Recognition of SdhE by an Antibody Fv

A tryptophan stood out on one helix of the target, the gammaproteobacterial FAD assembly factor SdhE, among aromatic, aliphatic and charged neighbours. All structures and outcomes described here were computed rather than measured.

Target sequence: MSDITQYNRLFWHSRRGMLELDLLLLPFLEEVYRDLPAEDQKRYEQLLTCEDTDMFEWFMQRSQPKDPELRRIVELIIKHAGPV

Starting Fv: VH: QVQLVQSGAEVKKPGASVKVSCKASGYTFPIELYNWVRQAPGQGLEWMGWINLGGTFKDYAQKVQGRVTMTADTSTSTAYMDLRSLRSDDTAVYYCARRGAGRYYPGMDVWGQGTTVTVSS VL: DIVMTQTPLSLSVTPGQPASISCKSSQSLDDSPGGSQLYWYLQKPGQPPQLLIYEVSKRYSGVPDRFSGSGSGTDFTLKISRVEAEDVGIYYCMQELEGLTTFGQGTKVEIK

The two are predicted to dock like this:
């Protein structure tokens, strides 16, 4: 019950101001998030507090997060999106 | 341009179920949200829930929780709303309305024509 | 559930005169990223609702500039600077905080 409610709230918060982010975050949330270890799930939740422009630069691999926790989850999302 | 075409009117008895369809034409994304909104005769709009076109993400209004199932078929760009255990106060026009997933979309900007569901003994 | 309360519920306006509709939420909507998710819809007689205003004050494509939205927190307003015959219908405010949507009761606008 609360896990389903949390998942819907994560979906709502994973919606961003950029289509490019939605196309990376939402498939990851649908296909990978629920199978992640609890530590990586917390990293995803932390990632959602970041600015859209920062995430865009990280996912485009123009920079990387200084925080190792964020670097971990950014790597997982990039890996799920597949080769460029 | 996206257009939403809903299935035809239904007449049902109390205790039955109804399934309304909403087919999107034009370009769509699986992450787009399809809302269901109903309007009883002479009454205001009542939100029932949403589902993304991919079918995985959904949420329902508390009032209809347990009686409604929303599904979607990405291959046909069609959303469905199944309302069970019908009561006379479920008599309404049922609308589907599309919005994009992200905040860059301006809200429910495309609406279907509505489907009248009448529940009477 | 967040309750949205509109006032007035009915409004009769002389053509060319202004109209103002209030929408009050039972809790603050300021909590939304990228601004409050507060919307205004018009339902003309015999038609589905149509979007007028999103994000409190942004006009949807094709909406005349005589429509304006404002507000914050719990108090929001739709103004029509000069009401025209085509503006007749029922106006609804709507919020979608955390993806859980509620509508106001509606305000019927008529020309007298």
């Amino acid at each position: 019950m609360s896990d389903i409610t949390q998942y819907n709230r994560l979906f709502w918060h994973s919606r961003r101001g950029m289509l490019e982010l939605d196309l990376l975050l939402l498939p990851f949330l649908e296909e990978v998030y629920r199978d992640l270890p609890a530590e990586d799930q917390k990293r995803y939740e932390q990632l959602l507090t970041c600015e859209d422009t920062d995430m865009f630069e990280w996912f485009m691999q123009r920079s990387q997060p200084k925080d190792p926790e964020l670097r971990r989850i950014v790597e997982l999302i990039i890996k799920h999106a597949g080769p460029v | 341009q996206v257009q939403l075409v809903q299935s035809g009117a239904e007449v049902k008895k109390p205790g039955a179920s109804v399934k309304v369809s909403c087919k999107a034409s034009g370009y769509t994304f699986p992450i787009e949200l399809y809302n269901w909104v109903r309007q009883a005769p002479g009454q205001g709009l009542e939100w029932m829930g949403w589902i993304n076109l991919g079918g995985t993400f959904k949420d329902y209004a508390q009032k209809v929780q347990g009686r409604v199932t929303m599904t979607a078929d990405t291959s046909t760009s069609t959303a469905y709303m199944d309302l069970r255990s019908l009561r006379s106060d479920d008599t309404a026009v049922y609308y589907c309305a599309r919005r994009g997933a992200g905040r860059y979309y301006p809200g429910m900007d495309v609406w279907g024509q509505g489907t009248t569901v009448t529940v009477s003994s | 559930d967040i309750v949205m309360t509109q006032t007035p519920l009915s409004l009769s306006v002389t053509p060319g005169q202004p109209a103002s509709i209030s929408c009050k939420s039972s809790q603050s909507l300021d909590d939304s990223p990228g601004g409050s998710q507060l919307y205004w819809y018009l339902q003309k007689p015999g038609q589905p609702p149509q979007l007028l205003i999103y994000e409190v004050s942004k006009r949807y494509s094709g909406v005349p500039d005589r429509f304006s939205g404002s507000g914050s927190g719990t108090d929001f307003t739709l103004k029509i600077s000069r009401v025209e015959a085509e503006d007749v219908g029922i106006y609804y405010c709507m919020q979608e905080l955390e993806g859980l949507t509620t509508f106001g009761q509606g305000t019927k606008v008529e020309i007298k």

Numbering is sequential along each chain and follows no antibody scheme. Antibody residues are marked heavy or light, and unmarked residues belong to SdhE. Each mutant was compared with the baseline, the best design up to that point.

Mutant 1. Heavy tyrosine 104 to glycine, in CDR-H3, was paired with light glutamate 98 to aspartate, in CDR-L3. The tyrosine had rested on Gly17, and the glutamate had hydrogen-bonded to His13. Given these mutations, the mutant was expected to roughly equal the baseline in binding, and it was not kept. The shorter acid still reached His13. The Gly17 contact vanished, perhaps offset by new CDR-H3 contacts with Trp12 and Arg15.

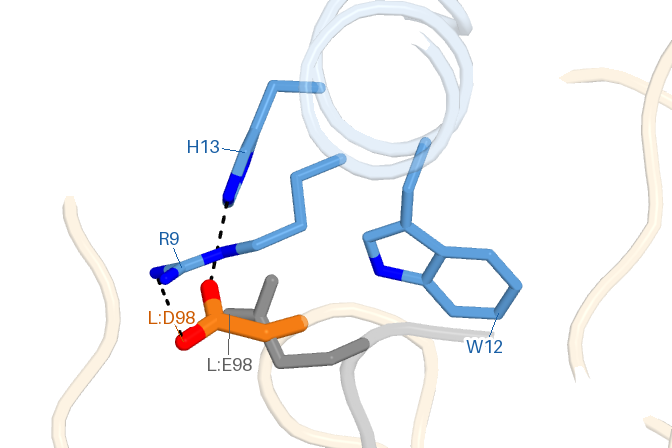
Light glutamate 98 to aspartate, with the old side chain gray, the new one orange, and target Arg9, Trp12 and His13 blue. These views use one predicted model apiece and draw its polar contacts as dashes; the text counts only contacts that most of the models share.

Mutant 2. Heavy leucine 33 to tryptophan, in CDR-H1, accompanied light glycine 99 to phenylalanine. The leucine had lain against Phe11 and Trp12, while the glycine grazed Trp12. The takeaway was that predicted binding deteriorated sharply. No reliable complex emerged, so crowding around Trp12 was only a plausible explanation.

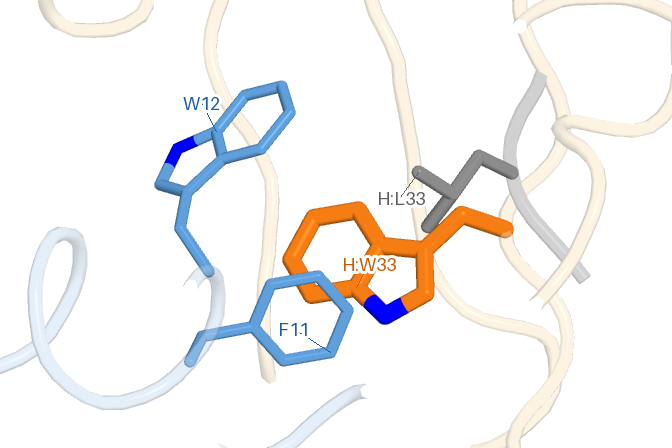
Heavy leucine 33 to tryptophan, with target Phe11 and Trp12.

Mutant 3. Heavy lysine 58 to glutamine, in CDR-H2, came with light glutamate 98 to tyrosine. The lysine's backbone had hydrogen-bonded to Asn8, and the glutamate to His13. On this prediction, the pair would make binding much weaker. The antibody could not be placed with confidence. Since aspartate had been tolerated at light 98, losing the acid or adding bulk there was a reasonable suspect.

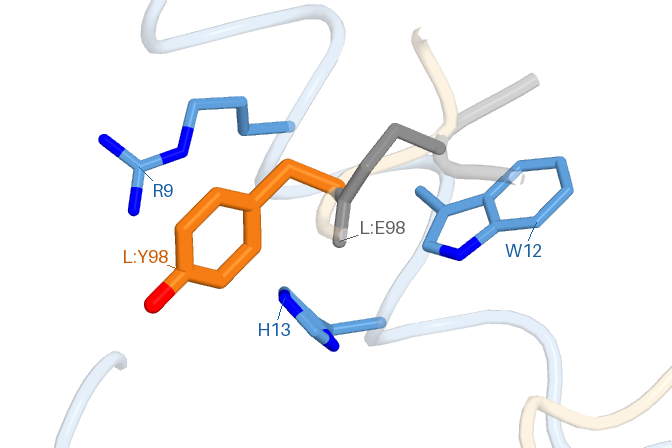
Light glutamate 98 to tyrosine, with target Arg9, Trp12 and His13.

Mutant 4. The mutations were heavy isoleucine 31 to leucine, in CDR-H1, and heavy asparagine 52 to tyrosine, in CDR-H2. The isoleucine had touched Leu26, while the asparagine had no consistent partner. In predicted binding, the mutant was improved, and it became the baseline. Heavy Tyr52 covered Phe11 and Leu26, while heavy Leu31 met Leu19 and made a backbone hydrogen bond to Arg15. Fuller burial of this hydrophobic surface probably helped, though neither mutation was tested alone.

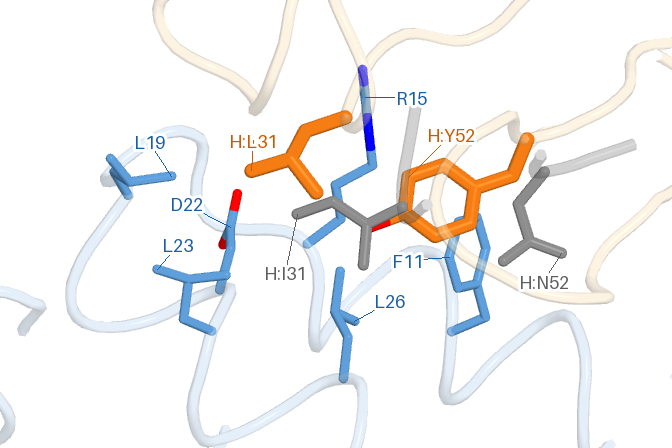
Heavy isoleucine 31 to leucine and asparagine 52 to tyrosine, with target Phe11, Arg15, Leu19 and Leu26.

Mutant 5. Heavy phenylalanine 57 to valine, in CDR-H2, joined heavy alanine 101 to aspartate, in CDR-H3. The ring had nestled among Tyr7, Phe11, Leu29 and Glu30, and the alanine had brushed Arg15, Gly17 and Asp22. Given these mutations, binding was expected to fall short of the baseline. Valine retained only Phe11, and neighbouring heavy Thr56 lost its hold on Glu30, although light Pro33 gained contact with Glu51. Valine appeared too small to replace the ring.

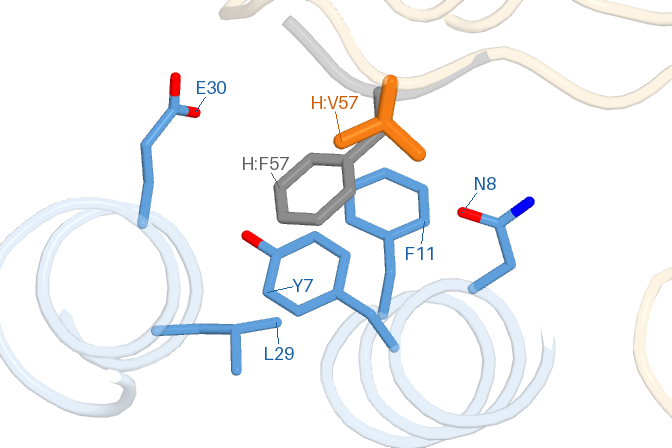
Heavy phenylalanine 57 to valine, with target Tyr7, Phe11, Leu29 and Glu30.

Mutant 6. Heavy arginine 99 to isoleucine and heavy tyrosine 104 to alanine both altered CDR-H3. The arginine had leaned on Trp12, close to the likewise positive Arg15, and the tyrosine by now had no lasting contact. The takeaway was that predicted binding improved, and both mutations were carried forward. The new residues touched SdhE only lightly, but contacts with Asn8, Trp12 and His13 formed elsewhere, while heavy Leu31 lost its bond to Arg15. Relief of charge repulsion was a likely contributor.

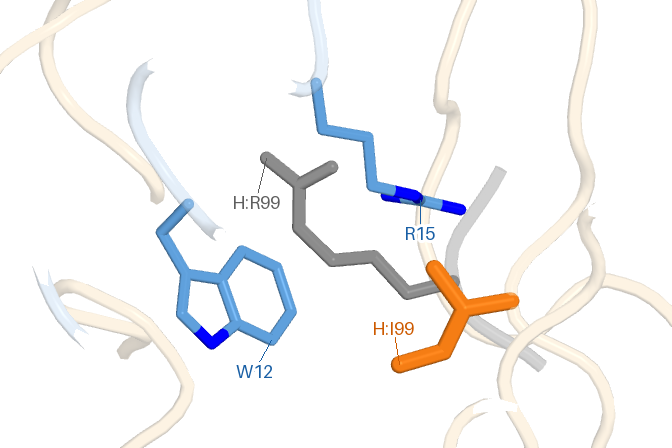
Heavy arginine 99 to isoleucine, with target Trp12 and Arg15.

Mutant 7. Heavy phenylalanine 57 to asparagine was combined with heavy tyrosine 105 to leucine, in CDR-H3. The phenylalanine had spanned Tyr7, Phe11, Leu29 and Glu30. The tyrosine had lain on Arg15 and Gly17, hydrogen-bonding to the latter's backbone. On this prediction, the changes would make binding weaker. Asparagine no longer reached Leu29 or Glu30, leucine found no stable partner, and heavy Thr56 loosened on Glu30. Either missing ring could have been responsible.

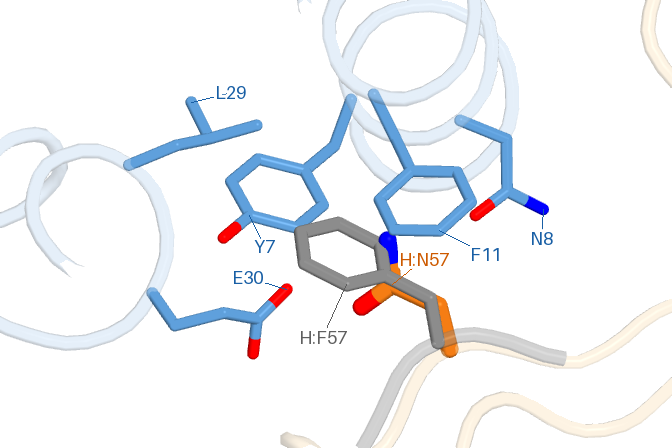
Heavy phenylalanine 57 to asparagine, with target Tyr7, Phe11, Leu29 and Glu30.

Mutant 8. Heavy leucine 33 to valine came with light serine 32 to isoleucine, in CDR-L1. The leucine had contacted Phe11, Trp12 and Arg15, and the serine nothing consistently. In modelled binding, the mutant was improved, and it became the baseline. Valine kept the same partners, isoleucine acquired none, and light Pro33 left His13. These contacts did not explain the gain.

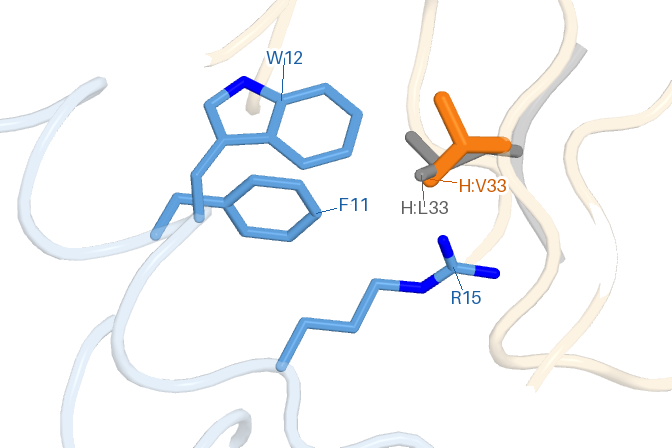
Heavy leucine 33 to valine, with target Phe11, Trp12 and Arg15.

Mutant 9. Heavy tyrosine 52 to asparagine accompanied light glycine 99 to proline. The tyrosine had covered Phe11 and Leu26, and the glycine had skimmed Trp12. Given this pair, binding was expected to fall far short of the baseline. No dependable arrangement was found. Losing the ring probably mattered, but the starting design had docked with asparagine there, so proline may also have distorted CDR-L3.

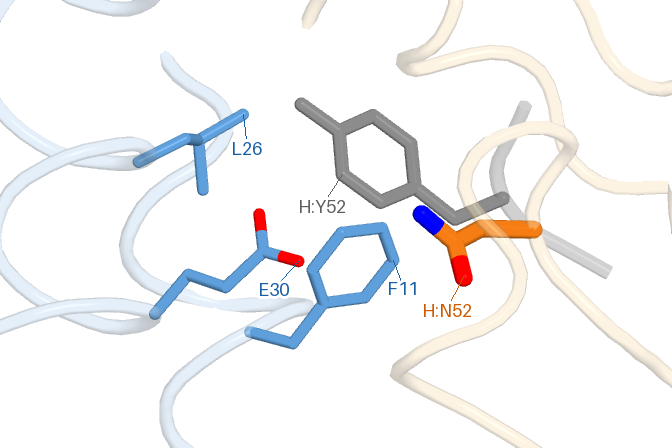
Heavy tyrosine 52 to asparagine, with target Phe11, Leu26 and Glu30.

Mutant 10. The mutations were heavy isoleucine 99 to serine and heavy alanine 101 to isoleucine. In this baseline, heavy Ile99 pressed on Trp12 and bonded through its backbone to Arg15, while the alanine grazed Arg15 and Gly17. The takeaway was that computed binding deteriorated. Serine kept the backbone bond but lost Trp12, and heavy Ile101 merely brushed Arg15 and Leu19. Lost nonpolar contact with the tryptophan was the likely cost.

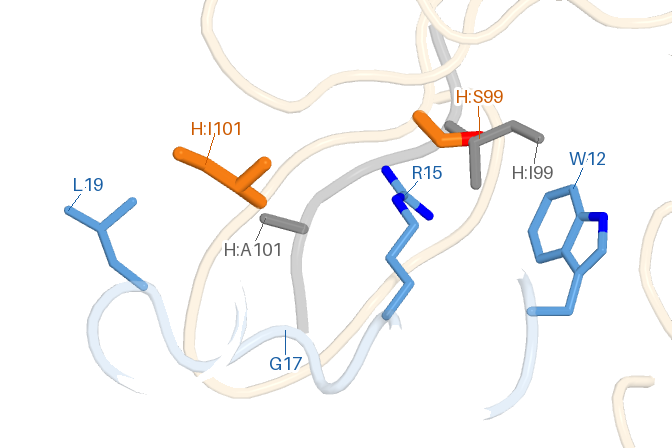
Heavy isoleucine 99 to serine and alanine 101 to isoleucine, with target Trp12, Arg15, Gly17 and Leu19.

Mutant 11. Heavy isoleucine 99 to threonine was paired with light glycine 99 to arginine. The isoleucine had engaged Trp12 and Arg15, and the glycine had lain at the margin of Trp12. On this prediction, the pair would make binding far weaker. Threonine only skimmed Arg15, arginine found no regular partner, and light Glu98 lost Trp12 and His13. New heavy-chain contacts with Asn8 and Leu19 apparently could not offset the disruption around the tryptophan.

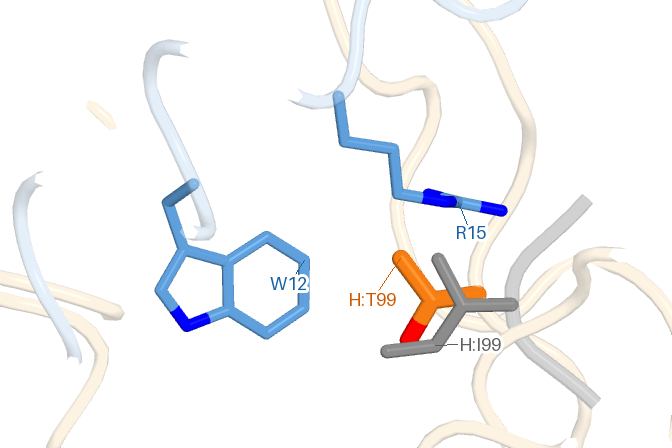
Heavy isoleucine 99 to threonine, with target Trp12 and Arg15.

Mutant 12. Heavy leucine 31 to valine joined heavy isoleucine 99 to arginine. The leucine had by now settled against Asp22 and Leu23, and the isoleucine contacted Trp12 and Arg15. In predicted binding, the mutant was impaired. Valine touched Asp22 and Leu26 and made a backbone bond to Arg15. Arginine preserved the Trp12 contact but again placed a positive charge beside Arg15, which was probably unfavourable.

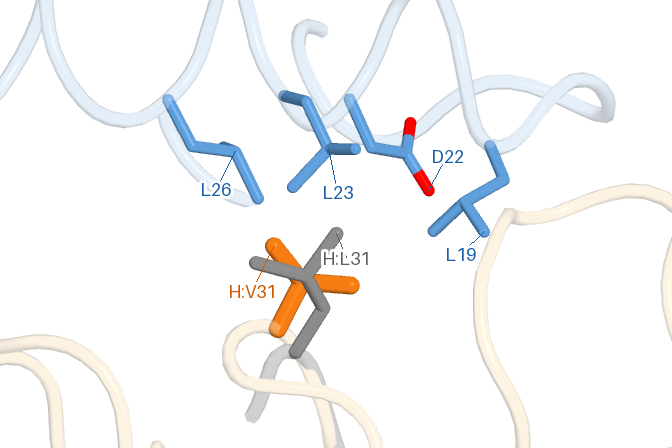
Heavy leucine 31 to valine, with target Leu19, Asp22, Leu23 and Leu26.

Mutant 13. Heavy valine 33 to glutamate came with heavy tyrosine 52 to tryptophan. The valine had sat against Phe11, Trp12 and Arg15, and the tyrosine against Phe11 and Leu26. Given these mutations, binding was expected to fall far below the baseline. No trustworthy complex was obtained. A buried charge or an oversized ring near Phe11 might have been the cause.

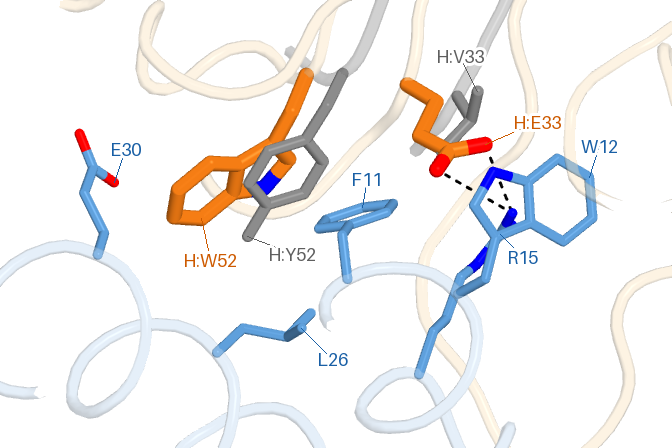
Heavy valine 33 to glutamate and tyrosine 52 to tryptophan, with target Phe11, Trp12, Arg15 and Leu26.

Mutant 14. Heavy tyrosine 52 to lysine and heavy phenylalanine 57 to leucine replaced rings that shared Phe11 and together reached Tyr7, Leu26, Leu29 and Glu30. The takeaway was that predicted binding deteriorated greatly. Lysine kept Phe11 and formed a salt bridge with Glu30, leucine retained only Tyr7 and Phe11, and heavy Thr56 lost its hydrogen bonds to Glu30. The ion pair seemed a poor substitute for aromatic packing and those bonds.

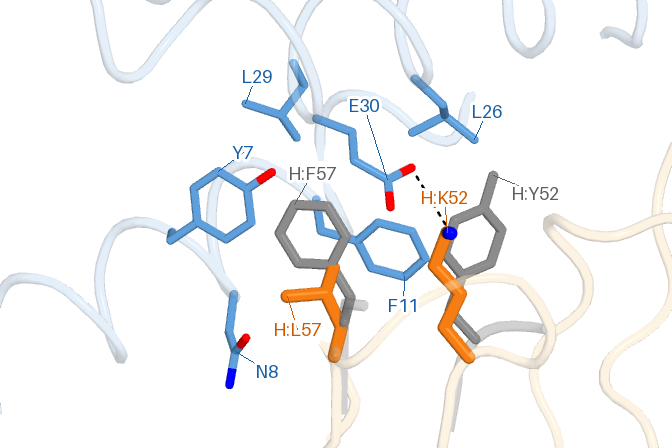
Heavy tyrosine 52 to lysine and phenylalanine 57 to leucine, with target Tyr7, Phe11, Leu26, Leu29 and Glu30.

Mutant 15. Heavy glutamate 32 to glutamine, in CDR-H1, accompanied heavy tryptophan 50 to phenylalanine, in CDR-H2. The glutamate had grazed Arg15, and the indole had stretched across Asn8, Phe11 and Trp12. On this prediction, the changes would make binding much weaker. Glutamine still grazed Arg15, but the smaller ring held only Trp12. Heavy Phe57 traded Leu29 and Glu30 for Asn8 and Trp12, suggesting a costly shift toward the vacated space.

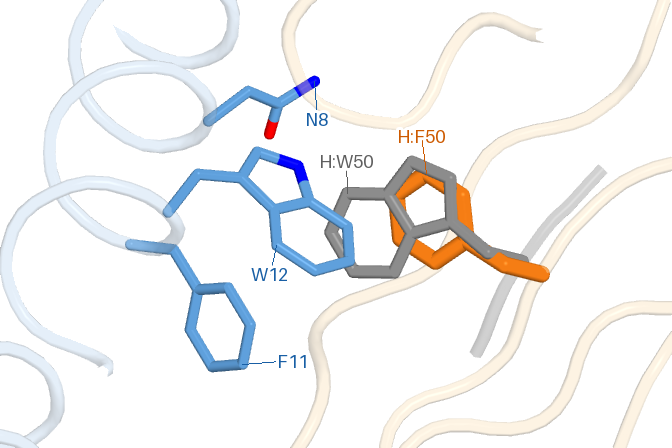
Heavy tryptophan 50 to phenylalanine, with target Asn8, Phe11 and Trp12.

Mutant 16. Heavy isoleucine 99 to aspartate was combined with heavy arginine 103 to asparagine, also in CDR-H3. The isoleucine had engaged Trp12 and Arg15, and the arginine had brushed Arg16 and Gly17. In computed binding, the mutant was impaired. Aspartate kept the backbone bond and added a salt bridge to Arg15 but lost Trp12, while asparagine skimmed Gly17. Nonpolar packing seemed worth more here than a complementary charge.

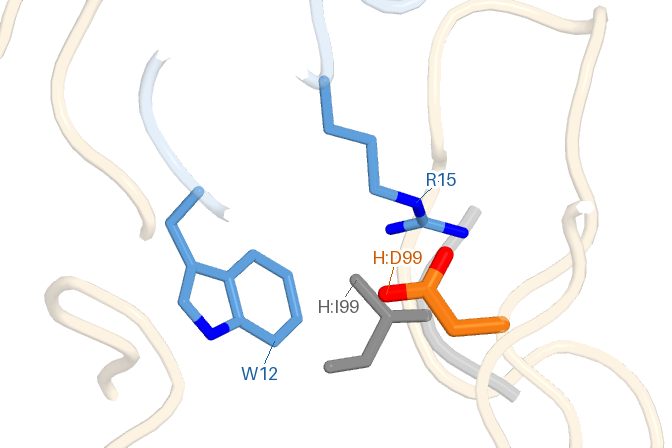
Heavy isoleucine 99 to aspartate, with target Trp12 and Arg15.

Mutant 17. Heavy tyrosine 52 to phenylalanine came with heavy aspartate 59 to glutamine, both in CDR-H2. The tyrosine had covered Phe11 and Leu26, and the aspartate had lightly touched Asn8. Given this pair, binding was expected to fall short of the baseline. Both replacements kept the same contacts, which left it unclear whether the missing hydroxyl or the altered acid mattered.

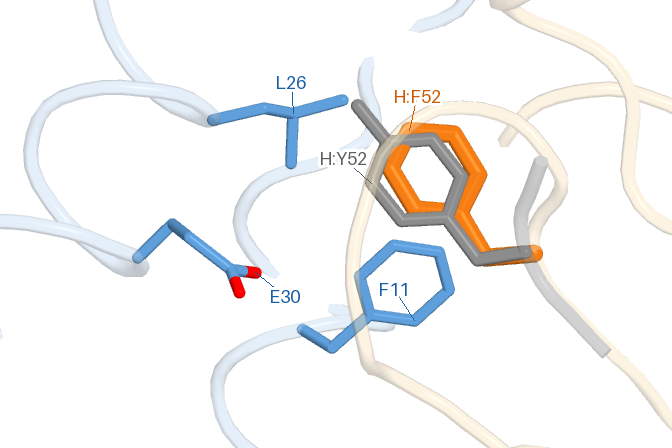
Heavy tyrosine 52 to phenylalanine, with target Phe11, Leu26 and Glu30.

The best design overall was mutant 8, which was predicted to bind far better than the start. It had acquired heavy Leu31, Val33, Tyr52, Ile99 and Ala104, together with light Ile32.

Final Fv: VH: QVQLVQSGAEVKKPGASVKVSCKASGYTFPLEVYNWVRQAPGQGLEWMGWIYLGGTFKDYAQKVQGRVTMTADTSTSTAYMDLRSLRSDDTAVYYCARIGAGRAYPGMDVWGQGTTVTVSS VL: DIVMTQTPLSLSVTPGQPASISCKSSQSLDDIPGGSQLYWYLQKPGQPPQLLIYEVSKRYSGVPDRFSGSGSGTDFTLKISRVEAEDVGIYYCMQELEGLTTFGQGTKVEIK

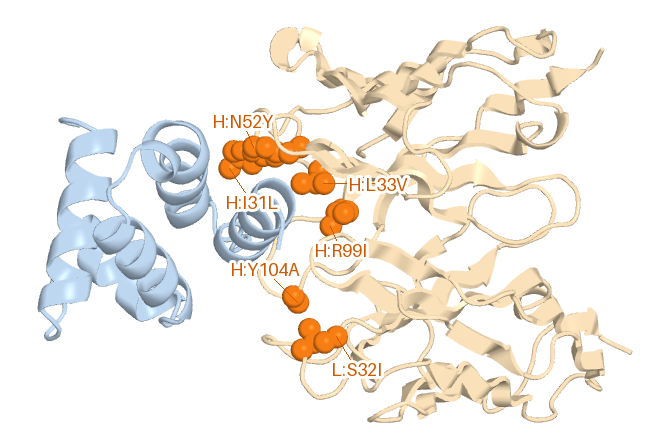
The whole final complex, with SdhE pale blue, the Fv pale orange, and side chains that differ from the start as orange spheres.

Because mutations came in pairs, preferences at single positions remained inferences. The predictions favoured an aromatic cluster around Phe11: tryptophan at heavy 50 reaching Trp12, tyrosine at heavy 52 reaching Leu26, and phenylalanine at heavy 57 reaching Tyr7, Leu29 and Glu30. Beside it they favoured aliphatic side chains, with valine at heavy 33 and isoleucine at heavy 99 against Trp12, and leucine at heavy 31 against Asp22 and Leu23. Polar contacts completed the interface, linking heavy Thr56 to Glu30, the heavy Lys58 backbone to Asn8, heavy Tyr105 to the Arg15 backbone, and the acidic light Glu98 to Arg9 and His13. The predictions argued against shrinking the aromatic cluster, placing positive charge at heavy 99 beside Arg15, putting bulk or charge at heavy 33, replacing light Gly99, and trading nonpolar packing for a salt bridge.